# Design review: a nanobody against a DUF3010 family protein

The starting design was a 117-residue nanobody (VHH), modelled against an acidic helix of its target, a DUF3010 family protein from Saprospirales. All structures and binding effects described here came from computational prediction, and none should be taken as an experimental result.

Target sequence: MKVCGIDLKGNDAVLVCLEGNIDDHHLIIEEVRKIKLGDALDQKSVIEFSENIKSFLEENEFDAVGIKARATKGRFAGGSVSFKMEGIIQTSSAAVEVIHAATIKAALKSLDTSAISSQIKAYQSDAYLAAAYLLKPKK

Starting nanobody sequence: QVQLQESGGGLVQAGGSLRLSCKASGISVSLYDMTWYRQAPGKERELVALINTRGFTLTVDSVKGRFTISRDNVQNTVYLEMNNLKPEDTAVYYCNARIRGERERYWGQGTQVTVSS

Modelled complex:
Amino acid sequence: MKVCGIDLKGNDAVLVCLEGNIDDHHLIIEEVRKIKLGDALDQKSVIEFSENIKSFLEENEFDAVGIKARATKGRFAGGSVSFKMEGIIQTSSAAVEVIHAATIKAALKSLDTSAISSQIKAYQSDAYLAAAYLLKPKK
Amino acid sequence: QVQLQESGGGLVQAGGSLRLSCKASGISVSLYDMTWYRQAPGKERELVALINTRGFTLTVDSVKGRFTISRDNVQNTVYLEMNNLKPEDTAVYYCNARIRGERERYWGQGTQVTVSS
């Protein structure tokens, strides 16, 4: 199973891509760590982000793509730009799921993350957990 | 009728350079996501580089800084400029065209690149 996990931080779509299953998986496409939205108020920058993230997701033909959800309101709400990126990604032809952070945490309680965590940048940790969640068997 | 014709492959010594060309007919390369893939013997086909309709490029880390994808809309041709070639770059290189949001692809016949040590 080939999956991509996405964590939306600031103006960046942070990426971790995995192949395998929850018990035996490895990084793929590890050289692409993030795709940036430049100026979120500039139409050209928004179009470039849209074209780039969709080209990436569609060309690689992931079985599933998962975005870590952020709160829409309150003190810990995600930044407004992150929701613009989320909406754009959801319009790709890839199978995109937005996943609540609590759902990811609950599903991965027993996961040993040490092997993959040593191979990614620290800022990619949540994208990895979203990707690992997608490797768990579902209903 | 869509056709993609790769050329420019061959035998080269490690550290050498090659420029692959993918000439298209029946489509305009400016309207398609254009990619180079490679397949070494006994291995699966892998992405090497992409150029999308907006000119955004992706290049895999194993060739980043050594390979450059580009497009010439007048010649209706996509290029892969390969520098500092290594034996592990030995493969058949394929050009591919795809409209974004669609699964259909057009493939070239491939061109062999062989890098001797």

Residues are numbered sequentially along each chain, not by an antibody numbering scheme.

The target helix presented E51, N52, K54, S55, F56, E58 and E59, with E61 in the loop just beyond it. From the binder's CDR3, R98 formed salt bridges with E58 and E59, R105 with E59 and E61, and R100 with E51, while the backbone of G101 hydrogen-bonded to E58. In CDR2, N52 hydrogen-bonded to the target's N52 and S55, T53 and R54 met E51, and L50, F56 and L58 lay against the target's E59, N52 and F56, respectively. In CDR1, D33 hydrogen-bonded to S55 and T35 touched E59, which also accepted a hydrogen bond from the binder's framework residue Y37.

Each step made one substitution in the binder and was compared with the parent sequence, meaning the best design up to that point.

## CDR3 and the target's glutamates

Step 1 changed R to H at position 98, and the variant was predicted to bind worse. The arginine's salt bridges with the target's E58 and E59 gave way to a hydrogen bond with E59. Nearby, the binder's G101 lost its bond to E58 and R105 its pairing with E61, although framework K64 gained a salt bridge with the target's E30. Histidine is shorter and mostly uncharged, and probably could not span the neighboring glutamates. R98 was retained.

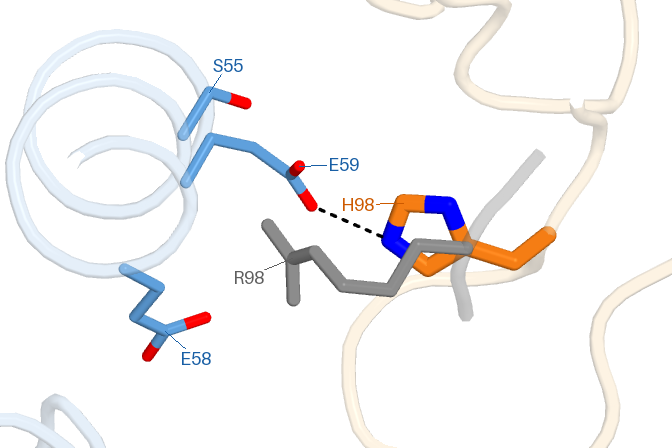
R to H at position 98 beside target S55, E58 and E59, with the old side chain gray, the new one orange and target residues blue. In every panel, a dashed line is a polar contact in that particular model; the description keeps to bonds found in a majority of the models.

In step 2, R to N at position 105, predicted affinity fell sharply. The arginine had paired with the target's E59 and E61, whereas the asparagine variant could not be placed on the target with confidence. A short, neutral amide offers neither the same reach nor the charge, which may explain the loss. The parent sequence stayed as it was.

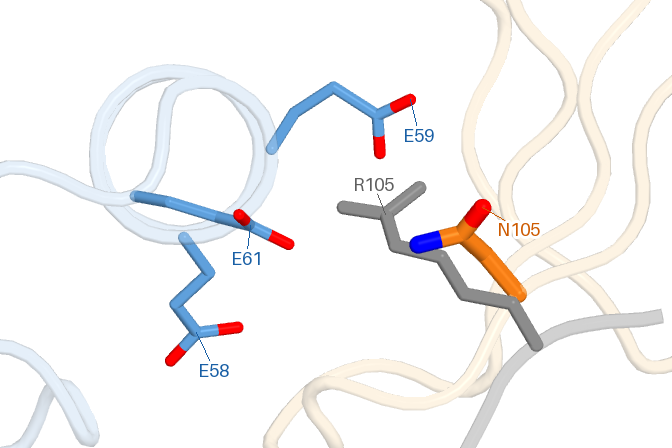
R to N at position 105, shown with target E58, E59 and E61.

Step 3, R to G at position 100, was predicted to be strongly deleterious. R100 had formed a salt bridge with the target's E51, hydrogen-bonded to that residue's backbone and rested against E51 and K54. No reliable binding mode emerged with glycine, which has no side chain to do any of this and may also have loosened the loop. The arginine stayed.

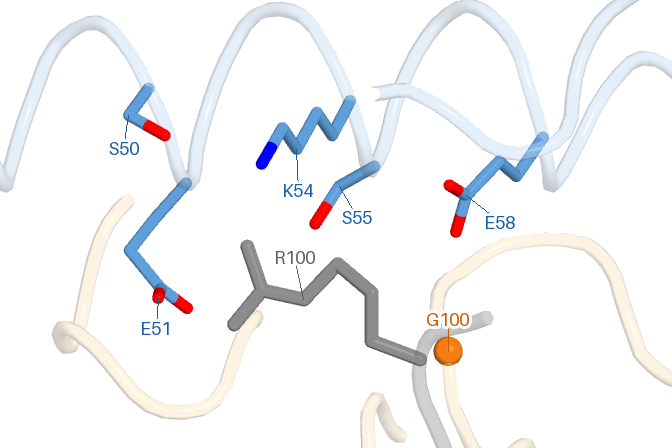
R to G at position 100, with the variant laid onto the parent's pose beside target S50, E51, K54, S55 and E58.

## CDR2 and CDR3 along the helix

With N to T at position 52 in step 4, predicted affinity was lower. The binder's asparagine had hydrogen-bonded to the target's N52 and S55 while sitting against S55, and the variant's position on the target was uncertain. Threonine is polar too, but its shorter, branched side chain probably could not reproduce the amide's bonding geometry. It was not carried forward.

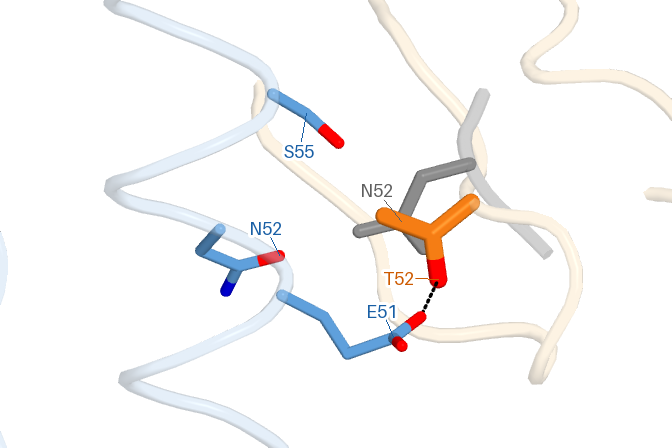
N to T at position 52, shown with target E51, N52 and S55.

Step 5 changed R to Y at position 98 and was predicted to be roughly neutral. In place of the salt bridges, the tyrosine lay against the target's E58 and E59 and hydrogen-bonded to the backbone of E58. The binder shifted: its T35 gained a hydrogen bond to E59, its L50 left E59, and its F56 moved from the target's N52 to K44. Positive charge was therefore apparently dispensable here if a side chain was large enough to make other contacts, as histidine may not have been. With no clear gain, the parent sequence kept R98.

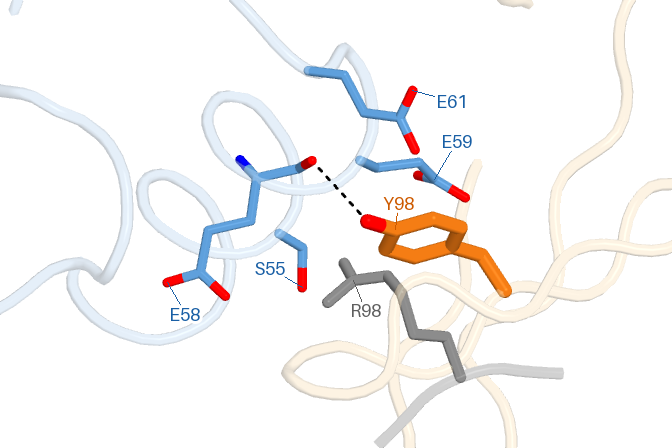
R to Y at position 98, shown with target S55, E58, E59 and E61.

Predicted affinity decreased in step 6, which changed L to M at position 50. Leucine had rested against the target's E59, and the methionine variant yielded no trustworthy pose. Both residues are hydrophobic, so the longer, more flexible shape may have been the problem, though there were no new contacts to confirm it. L50 remained.

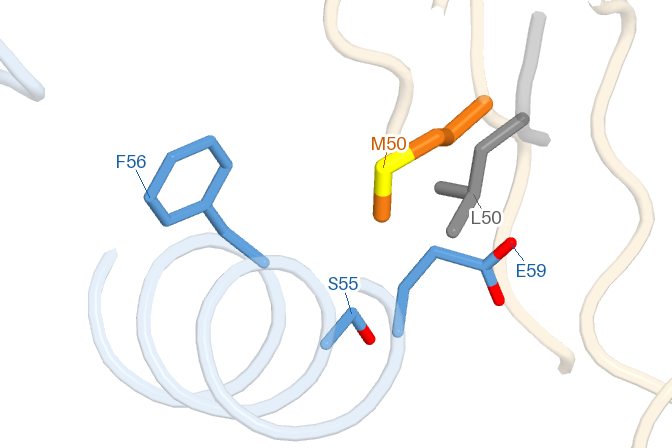
L to M at position 50, shown with target S55, F56 and E59.

After step 7, R to K at position 103, the design was predicted to bind better. Neither residue made a persistent contact with the target from this CDR3 position, and the charge was unchanged, so the contacts did not explain the gain. K103 became part of the parent sequence.

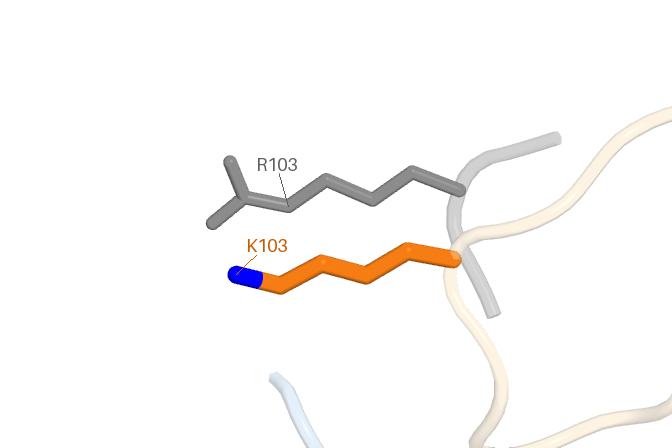
R to K at position 103, with no target residue near enough to be drawn.

Step 8, L to K at position 50, was predicted to be deleterious. In the current parent, leucine lay against the target's S55 and E59, and lysine replaced this with a hydrogen bond to S55 and a salt bridge with E59. However, the binder shifted, and its D33 and N52 lost their hydrogen bonds to the helix. Framework L47 gained a backbone bond to the target's E31, but the binder's E46 was also brought against that like-charged residue. As with methionine, a longer side chain seemed to fit poorly, even with a complementary charge. Leucine was kept.

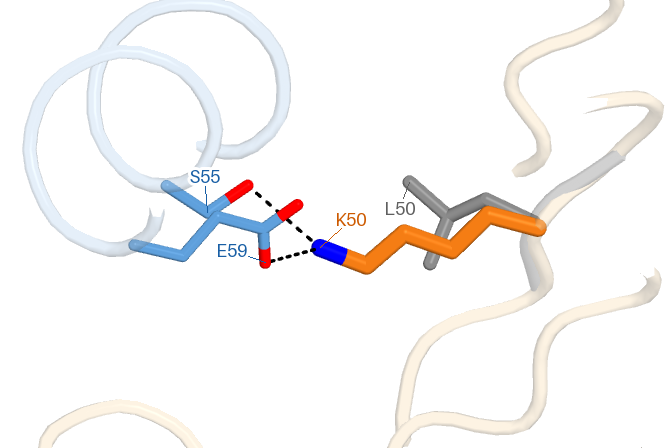
L to K at position 50, with the parent binder laid onto the new pose beside target S55 and E59.

## The acidic end of the helix

Step 9 changed R to S at position 105, and predicted affinity was much lower. The salt bridges to the target's E59 and E61 had no identifiable replacement, since the variant did not settle into a dependable pose. Like asparagine, serine was probably too short and lacked the charge to hold these carboxylates. The substitution was dropped.

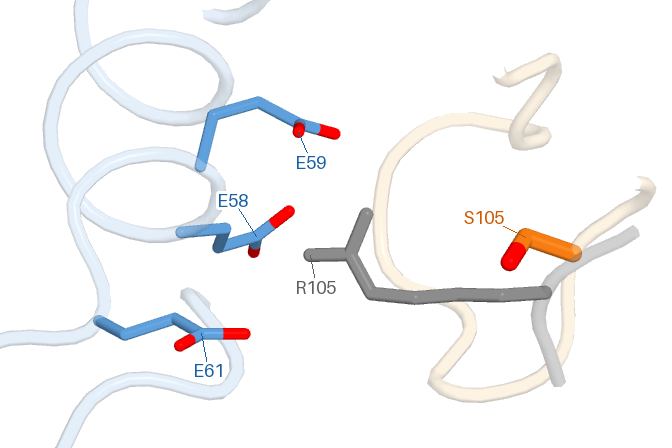
R to S at position 105, shown with target E58, E59 and E61.

R to D at position 98, in step 10, gave a design predicted to bind far worse. The salt bridges with the target's E58 and E59 disappeared, and the binder adopted a different pose in which D98 hydrogen-bonded to the target's H100, outside the original site. A short, negative side chain facing glutamates was likely repelled, a penalty that neither histidine nor tyrosine had carried. The parent sequence was unchanged.

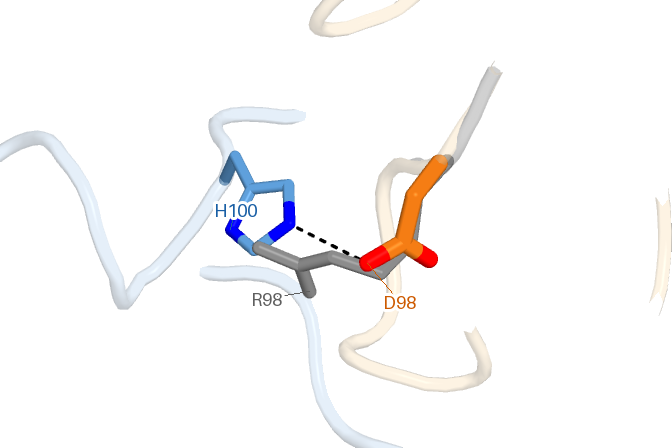
R to D at position 98, with the parent binder laid onto the new pose and target H100 drawn.

In step 11, R to H at position 105, predicted affinity decreased steeply. Where arginine had bridged the target's E59 and E61, histidine left the complex without a well-defined arrangement. Its occasional protonation was apparently no substitute for a long, stably charged side chain, consistent with the asparagine and serine results. R105 was retained.

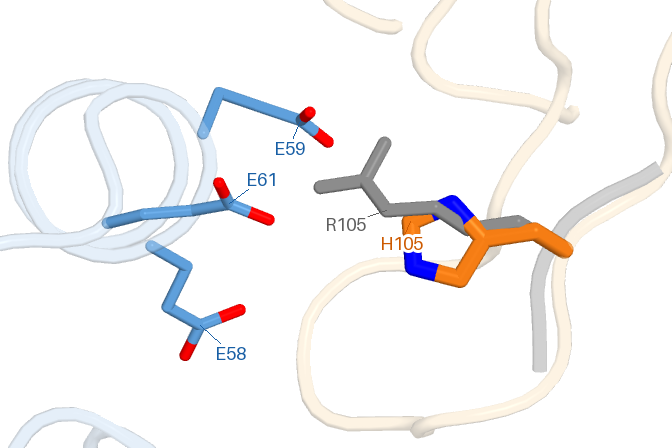
R to H at position 105, with the variant laid onto the parent's pose beside target E58, E59 and E61.

## CDR1 beside S55 and E59

Step 12, D to N at position 33, was predicted to be beneficial. In the parent, the aspartate hydrogen-bonded to the target's S55 but also pressed against the like-charged E59. Asparagine kept the bond to S55 without that unfavorable pairing. Because the two side chains are nearly the same size, relief of charge repulsion was the likeliest cause. N33 joined K103 in the parent sequence.

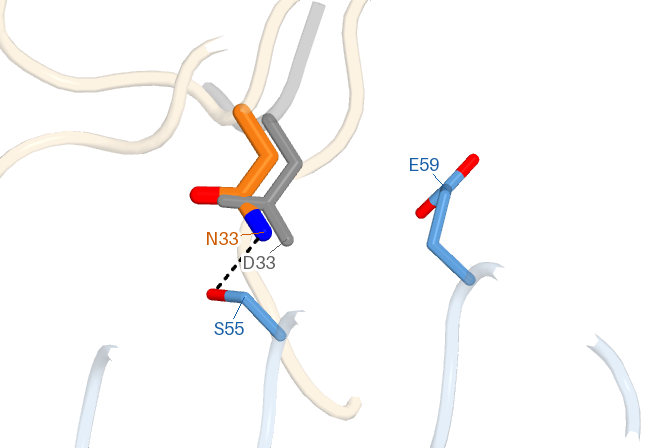
D to N at position 33, shown with target S55 and E59.

Step 13 changed N to Q at position 33, and predicted affinity fell. Glutamine preserved the hydrogen bond to the target's S55 and added one to E59. Elsewhere, though, the binder's T35 lost its packing against E59, L50 against S55 and R100 against E51. The extra methylene may have held the surrounding surfaces apart, costing more than the new bond provided. Asparagine stayed.

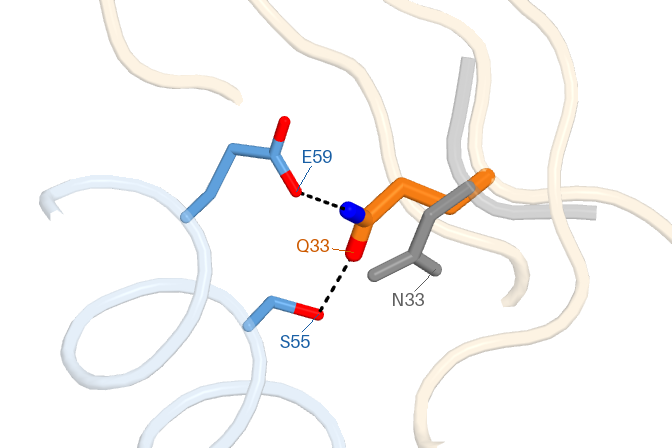
N to Q at position 33, shown with target S55 and E59.

## CDR2 and the hydrophobic patch

The variant from step 14, F to Y at position 56, was predicted to bind worse. In the parent, the binder's phenylalanine nestled against the target's I35, N52 and F56, whereas tyrosine kept only the contact with N52. The added hydroxyl was probably hard to accommodate beside the nonpolar residues and drew the ring away from them. Phenylalanine was kept.

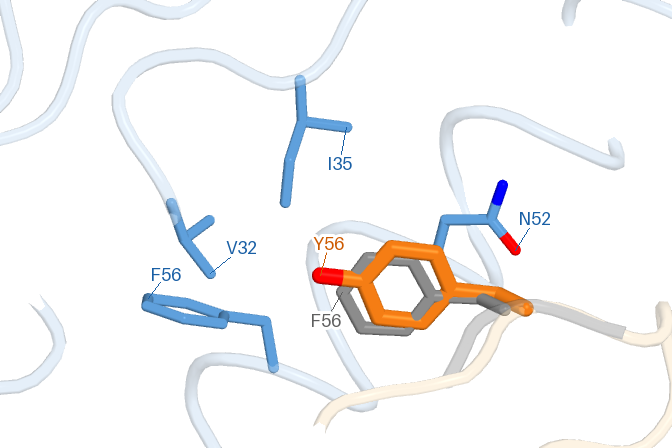
F to Y at position 56, shown with target V32, I35, N52 and F56.

Predicted affinity rose in step 15, with L to V at position 58. Leucine had touched the target's F56, and valine maintained that contact while also meeting the target's V32. The binder's N33 gained a hydrogen bond to E59, and T35 lost its contact there. The smaller, branched side chain may have let CDR2 sit closer to the hydrophobic patch. V58 was carried forward.

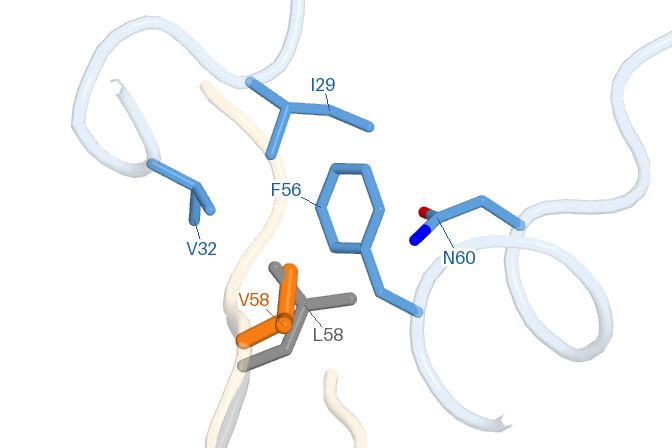
L to V at position 58, shown with target I29, V32, F56 and N60.

## The resulting design

The best design overall combined R to K at position 103, D to N at position 33 and L to V at position 58. It was predicted to bind far better than the starting design, with a confidently modelled interface.

Final nanobody sequence: QVQLQESGGGLVQAGGSLRLSCKASGISVSLYNMTWYRQAPGKERELVALINTRGFTVTVDSVKGRFTISRDNVQNTVYLEMNNLKPEDTAVYYCNARIRGEKERYWGQGTQVTVSS

In this complex, the binder's R100 paired with the target's E51 and E58, R98 with E59, and R105 with E59 and E61. The framework also contributed: L47 touched the target's N60, K64 lay against E31, and D61 hydrogen-bonded to the backbone of I29 and E30, despite sitting near the negative charge of E30.

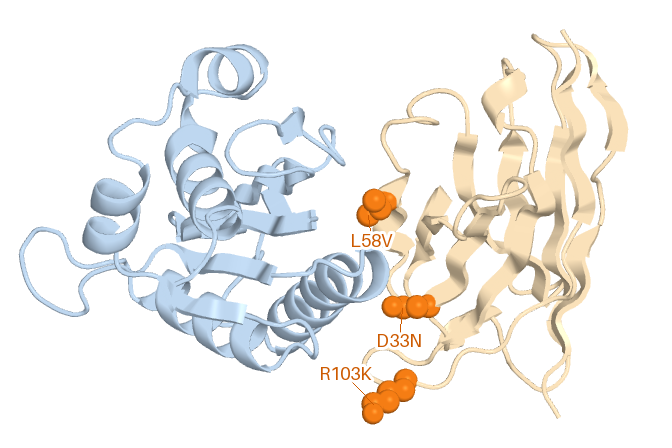
The whole final complex, with the target pale blue, the binder pale orange and the side chains that differ from the start as orange spheres.

## What this target wants from a binder

The predictions favored long, positive side chains facing the target's E51, E58, E59 and E61, above all arginine at binder positions 100 and 105. Position 98 accepted arginine or tyrosine. Around the target's S55, they favored compact residues, with asparagine at binder positions 33 and 52 and leucine at 50. The patch formed by the target's V32, I35 and F56 was best matched by phenylalanine at binder position 56 and valine at 58. Lysine was preferred to arginine at 103, for no visible reason.

The predictions argued against acidic residues near the target's E59, shorter replacements at binder positions 100 and 105, longer ones at 33 and 50, threonine at 52, histidine at 98 and a hydroxyl on the ring at 56. An added hydrogen bond or salt bridge did not raise predicted affinity when neighboring contacts were lost along with it.